# Nanobody mutations against a Streptomycetaceae carrier domain

A methionine sat on a helix of the target, its greasy side chain flanked by valines and a leucine, with charged residues farther out. This patch belonged to a carrier domain-containing protein from Streptomycetaceae, and the binder facing it was a nanobody.

The target, possibly one domain of the full protein: MNGRELLAQCVSAPGVLDSLTDDQDLREAGLNSGEIVLAVMRLEERLGRALDDDEIASVTTIAGIDALLRPAGGPTADTQDAA

The starting nanobody: QVQLQESGGGLVQPGSSLRLSCAASGFDSPPDEEHWVRQAPGKGPEWVSSIEIRSGTTNYATSVKGRFSISRDNPSKTLYLQMNSLRPEDSAVYYCAAVLVELRGGELKIKVYRGQGTQVTVSS

All structures here were predicted, and the effects on binding are presumably fair guesses by a model, not measurements. Residues are numbered sequentially along each chain, without an antibody numbering scheme.

At the start, the nanobody's framework residues Val37, Pro45 and Tyr95 gathered around that methionine, Met41. Its Trp47 lay against the target's Gly34 and Leu38, and its Arg114 formed a salt bridge with the target's Glu44. The first binding loop, CDR1, met the target's Ser33, while the long third loop, CDR3, reached the target's Arg27, Ile56 and Thr60. Each candidate added one mutation to the working design, meaning the best design up to that point.

1. Leucine went in place of Val112, a CDR3 residue that rested against the target's Val37 and Ile56. The mutation was computed to be about neutral, and valine stayed. Leucine kept the contact with the target's Val37 but traded Ile56 for Val40, so one hydrophobic contact probably just replaced another.

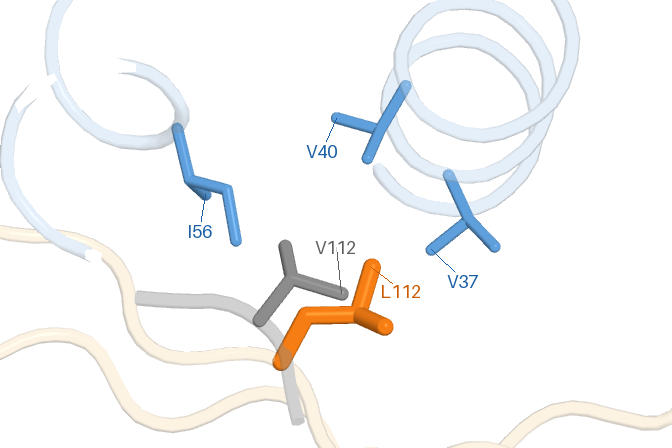
Leucine (orange) in place of Val112 (gray), with the target's Val37, Val40 and Ile56 in blue. In every panel, a dashed line is a polar contact in that particular model; only those that persist from model to model count as bonds in the text.

2. This candidate had tryptophan in place of Val101, which only grazed the target's Arg27 from CDR3. It was expected to be a stronger binder and became the working design. Tryptophan lay against Arg27, plausibly because a broad aromatic ring suits arginine's flat, positive tip. Elsewhere, the binder's Arg104 gained a salt bridge to the target's Asp54, and its Lys109 and Ile110 met the target's Ala57 and Ile56, respectively.

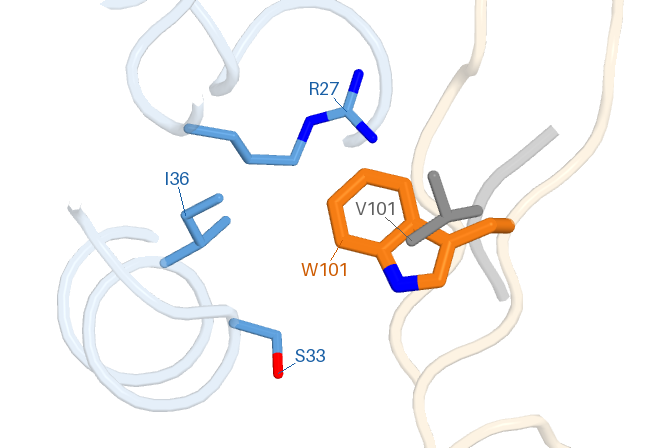
Tryptophan in place of Val101, beside the target's Arg27, Ser33 and Ile36.

3. At the base of CDR3, glycine was put in place of Ala97, whose methyl group touched the target's Val37. The change was computed to be unfavorable and was dropped. Glycine made no lasting contact with the target, suggesting that even this small side chain had filled useful space, although the binder's Ile110 did pick up the target's Ala57.

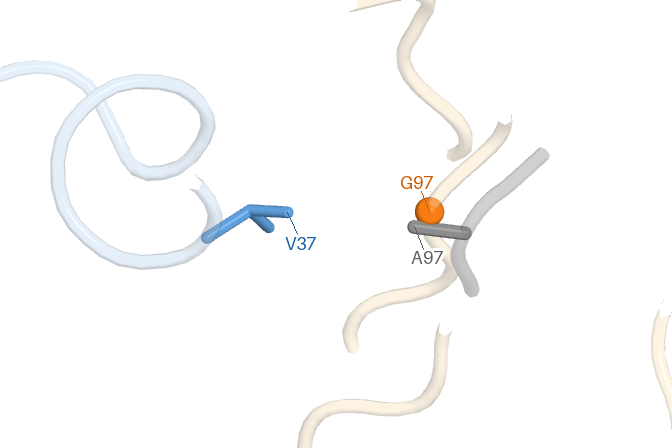
Glycine in place of Ala97, near the target's Val37.

4. The binder's Ile110, in CDR3, nestled among the target's Ile36, Ile56 and Thr60. With leucine in its place, predicted binding was about the same, so isoleucine remained. Leucine held Ile56 and Thr60 but left Ile36. Gains and losses elsewhere may have cancelled: among them, the binder's Gln39 gained a hydrogen bond to the target's Glu45, while its Arg104 lost the bridge to Asp54.

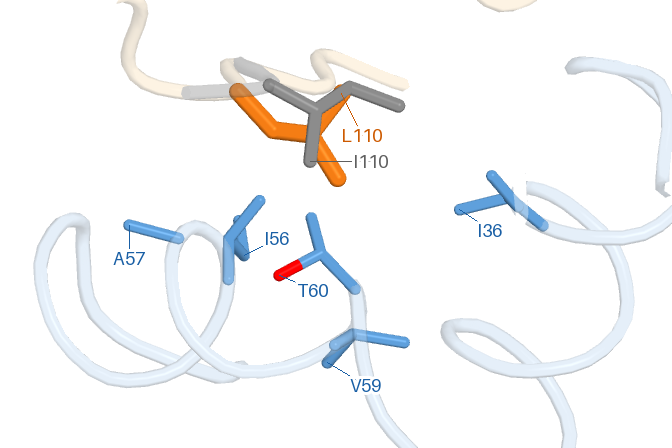
Leucine in place of Ile110, among the target's Ile36, Ile56, Ala57, Val59 and Thr60.

5. In CDR1, valine went in place of Glu33, which hydrogen-bonded to the target's Ser33. The mutation was computed to be favorable and was carried forward. Valine hardly reached the serine, and the binder's Val112 lost touch with the target's Val37, so the contacts did not explain the gain. Possibly the glutamate's charge had been costly to hold at the interface.

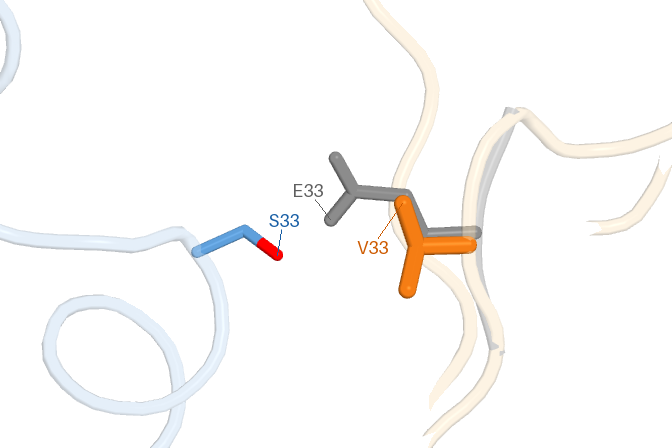
Valine in place of the binder's Glu33, next to the target's Ser33.

6. Leucine was again put in place of Ile110, which by now touched the target's Ile36, Ile56, Ala57 and Thr60. This candidate was expected to be a stronger binder and became the working design. Leucine settled against Ile56 and Thr60 and also reached the target's Val59, which it had not done in candidate 4. Only the binder's residue 33 differed between the two candidates, so the value of leucine may have depended on how the rest of the interface sat.

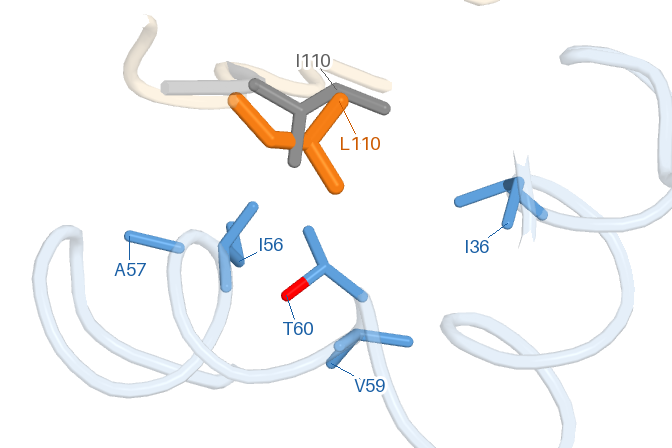
Leucine in place of Ile110, with the target's Ile36, Ile56, Ala57, Val59 and Thr60.

7. Isoleucine went in place of Thr57, a CDR2 residue with no consistent target contact. Computed binding was essentially unchanged, and threonine was kept. Isoleucine did not engage the target either, presumably because the position lay too far away for its chemistry to matter.

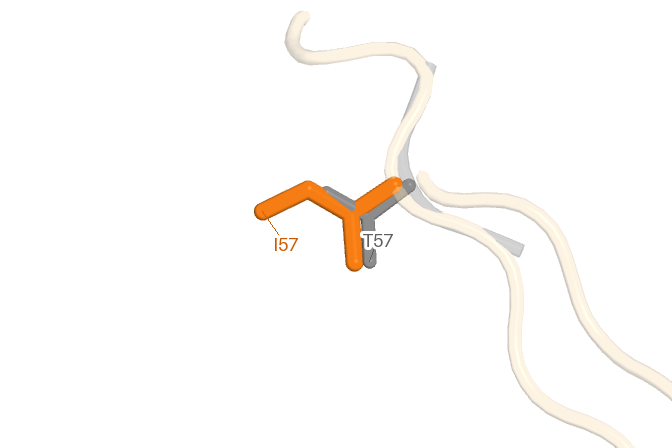
Isoleucine in place of Thr57, with no target residue close enough to show.

8. This candidate carried valine in place of Leu110, which leaned on the target's Ile56, Val59 and Thr60. It was expected to be a weaker binder, so leucine stayed. Valine retained Ile56 and Thr60 but touched the target's Ala57 instead of Val59. Though still hydrophobic, it was probably too short to fill the space as leucine had.

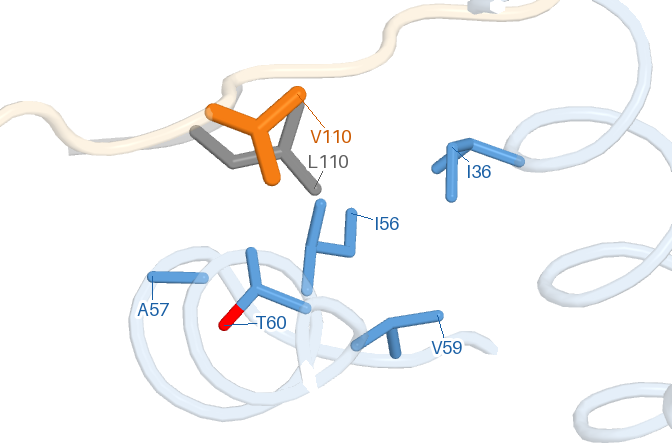
Valine in place of Leu110, facing the target's Ile36, Ile56, Ala57, Val59 and Thr60.

9. Leucine was tried in place of Trp101, whose ring rested on the target's Arg27. The mutation was computed to be unfavorable and was set aside. Like the original valine, leucine merely brushed the arginine, which suggested that this position needed the reach and flat face of a ring as well as hydrophobicity.

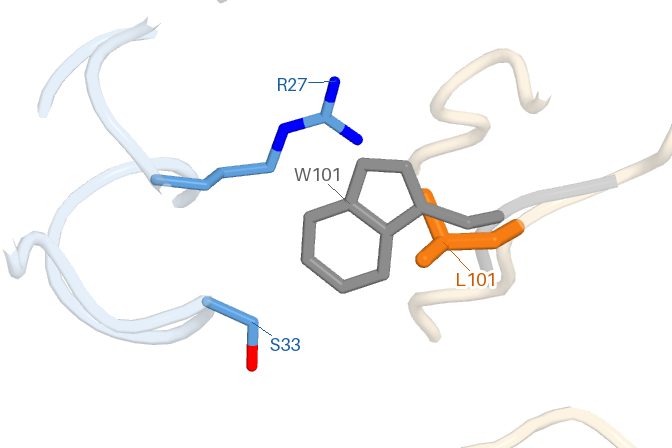
Leucine in place of Trp101, near the target's Arg27 and Ser33.

10. Farther along CDR3, glutamate went in place of Leu108, which made only glancing contact with the target's Arg27. The result was expected to be a stronger binder and took over as the working design. Glutamate formed a salt bridge with Arg27. The likely benefit was that an underused greasy side chain gave way to a complementary charge, so the arginine had both an acidic and an aromatic partner.

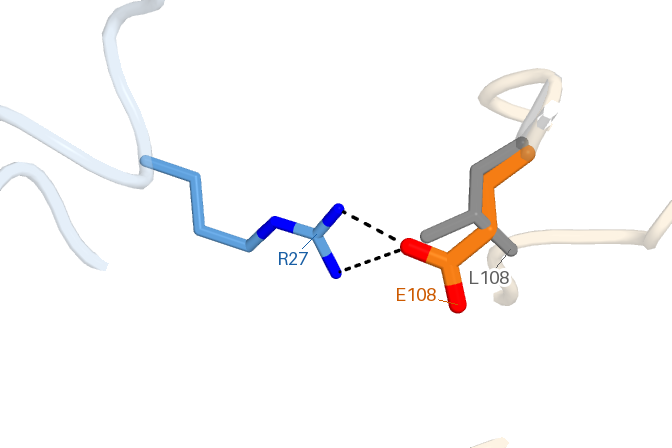
Glutamate in place of Leu108, beside the target's Arg27.

11. Histidine was put in place of Leu110, the binder's contact with the target's Ile56, Val59 and Thr60. This was computed to be strongly unfavorable, and leucine remained. Histidine touched the target's Ile36, Val59 and Thr60 but left Ile56. It hydrogen-bonded to the backbone of Val59, and its own backbone bonded to Thr60, while the target's Asp54 switched partners from the binder's Lys109 to Arg104. The new bonds apparently could not pay for seating a polar ring in a largely hydrophobic spot.

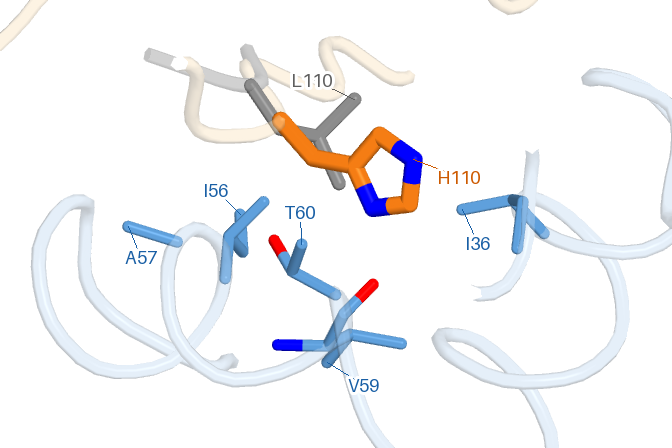
Histidine in place of Leu110, among the target's Ile36, Ile56, Ala57, Val59 and Thr60.

12. Aspartate went in place of Glu108, the salt-bridge partner of the target's Arg27. The candidate was expected to bind about equally well, and the working design kept glutamate. The shorter acid made the same bridge, suggesting that charge mattered more here than length.

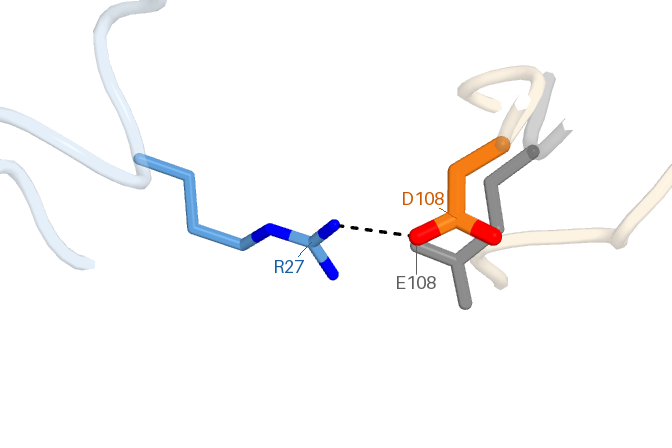
Aspartate in place of Glu108, with the target's Arg27.

13. This candidate had tyrosine in place of Trp101, which now lay against both Arg27 and Ile36 of the target. The mutation was computed to be roughly neutral, so tryptophan stayed. Tyrosine gave up Ile36 but held Arg27, consistent with an aromatic face against the arginine being the main need.

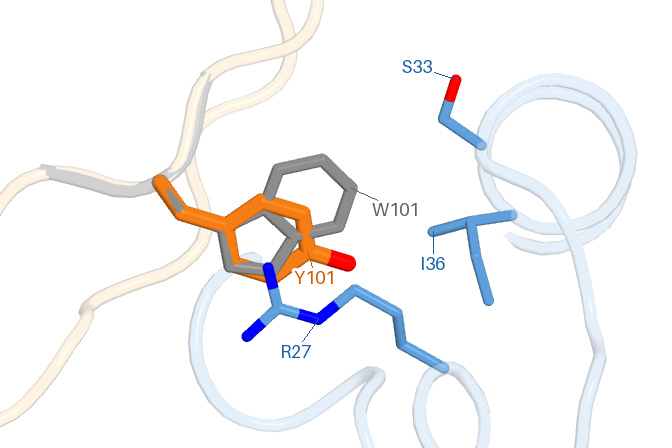
Tyrosine in place of Trp101, alongside the target's Arg27, Ser33 and Ile36.

14. Glutamate was put in place of Val112, which touched the target's Ile56. A much weaker binder was expected, and the mutation was discarded. Glutamate still reached Ile56 but sat close to the target's Glu44, and the like charges probably repelled. The nanobody also shifted on the target: its His35 left the target's Ser33 and Gly34 for Val37, while its Val33 came against the target's Ser33 and Val37.

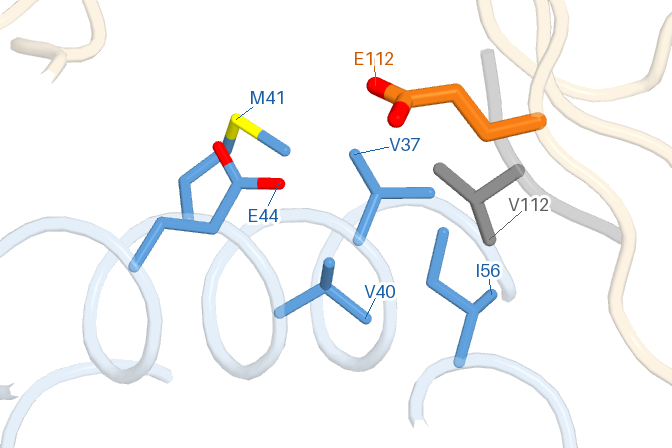
Glutamate in place of Val112, near the target's Val37, Val40, Met41, Glu44 and Ile56.

15. Methionine went in place of Leu110, which sat against the target's Ile56, Val59 and Thr60. The change was computed to be highly unfavorable and was not kept. Methionine preserved those contacts and added the target's Ile36, but the binder's neighboring Lys109 lost its hold on the target's Asp54 and Ala57. The longer, more flexible chain may have unsettled the loop, though the contacts only partly explained so large a loss.

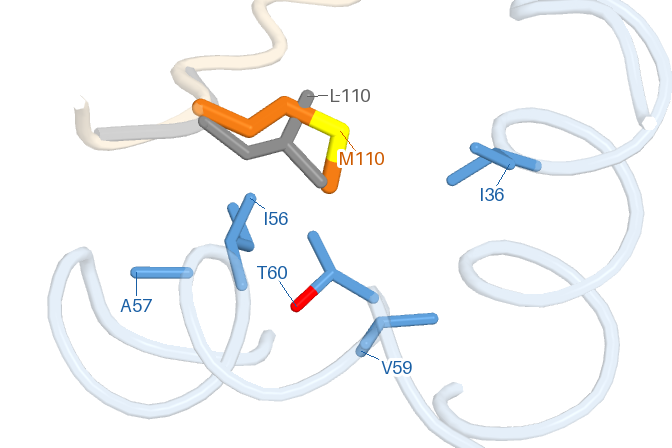
Methionine in place of Leu110, with the target's Ile36, Ile56, Ala57, Val59 and Thr60.

16. Glutamine was tried in place of Ala97, which abutted the target's Val37. This candidate was expected to be a far weaker binder, so alanine remained. Glutamine reached both Val37 and Met41 of the target, probably forcing a larger, polar group into a tight hydrophobic space. Together with the glycine result, this pointed to a gap about the size of a methyl group.

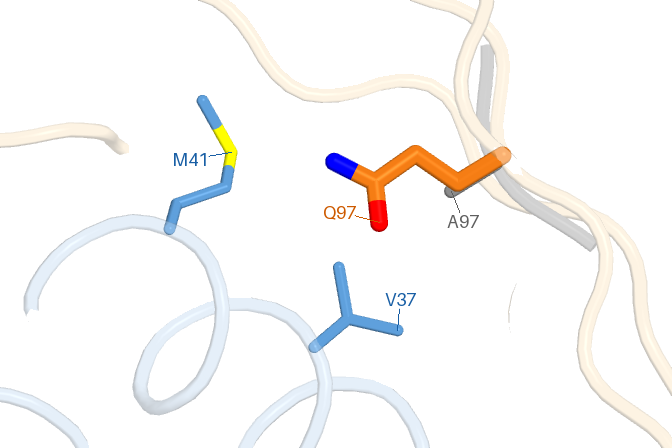
Glutamine in place of Ala97, beside the target's Val37 and Met41.

17. In CDR3, phenylalanine went in place of Lys111, which scarcely met the target's Ile56. Predicted binding hardly moved, and lysine was retained. The ring only skimmed the target's Asp53 and Ile56, and the binder's Leu110 slipped off the target's Val59. The position seemed too peripheral for a large hydrophobic group to help.

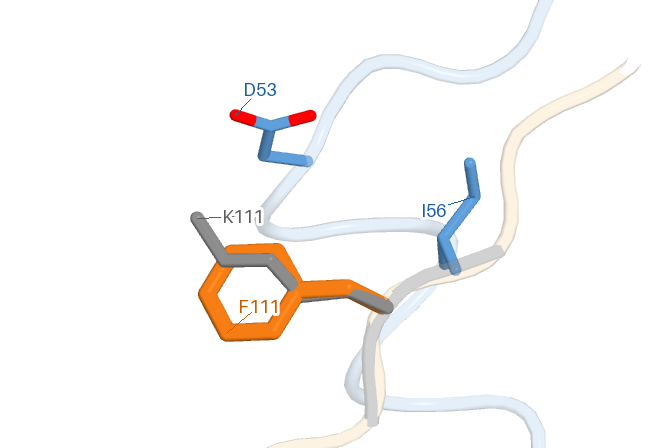
Phenylalanine in place of Lys111, near the target's Asp53 and Ile56.

18. This candidate carried tryptophan in place of Val112, which rested on the target's Ile56. The mutation was computed to be very unfavorable, and valine stayed. Tryptophan spread over the target's Val37, Val40, Met41 and Ile56, but the binder's Lys109 lost its bridge to Asp54, and its Leu110 came away from Val59 and Thr60. The bulky ring probably won its own contacts by prying the neighboring stretch of loop off the target.

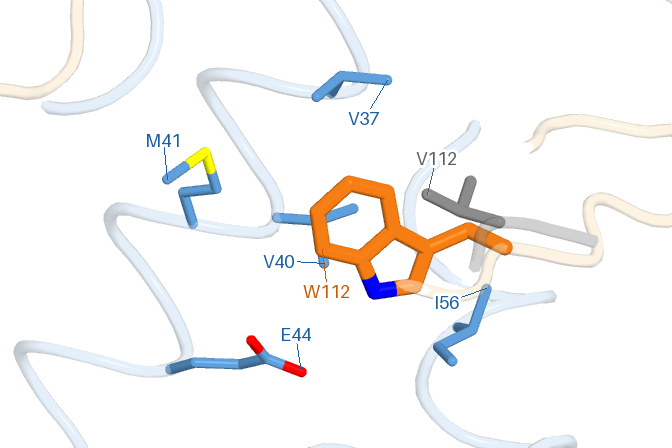
Tryptophan in place of Val112, facing the target's Val37, Val40, Met41, Glu44 and Ile56.

The best design overall was candidate 10: QVQLQESGGGLVQPGSSLRLSCAASGFDSPPDVEHWVRQAPGKGPEWVSSIEIRSGTTNYATSVKGRFSISRDNPSKTLYLQMNSLRPEDSAVYYCAAVLWELRGGEEKLKVYRGQGTQVTVSS

It carried valine in place of Glu33, tryptophan in place of Val101, glutamate in place of Leu108 and leucine in place of Ile110. It was expected to be a much stronger binder than the starting nanobody, and its interface was predicted with confidence.

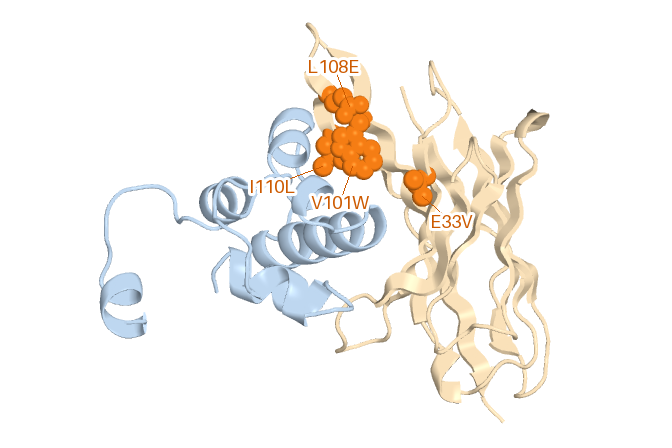
The final complex, with the target in pale blue, the nanobody in pale orange and the mutated side chains as orange spheres.

Against this target, the predictions favored a CDR3 that gave the target's Arg27 an aromatic partner at position 101 (tryptophan or tyrosine) and an acidic one at 108 (glutamate or aspartate). They also favored closely sized hydrophobic residues: leucine at 110 against the target's Ile56, Val59 and Thr60, alanine at 97 against the target's Val37, and valine or leucine at 112. In CDR1, valine was preferred to glutamate at 33.

The rest of the modelled interface was not tested by mutation. The framework covered the target's Leu38 and Met41, the binder's His35 and Gln39 hydrogen-bonded to the target's Ser33 and Glu45, and its Lys109 and Arg114 bridged to the target's Asp54 and Glu44.

The predictions argued against trimming the binder's side chains at 97 or 110, or giving up the ring at 101. They penalized most heavily glutamine at 97, histidine or methionine at 110, and either great bulk at 112 or a negative charge there beside the target's Glu44. Several of those mutations added contacts of their own, so the predictions favored a side chain that matched its surroundings in size and polarity over one that simply touched more of the target.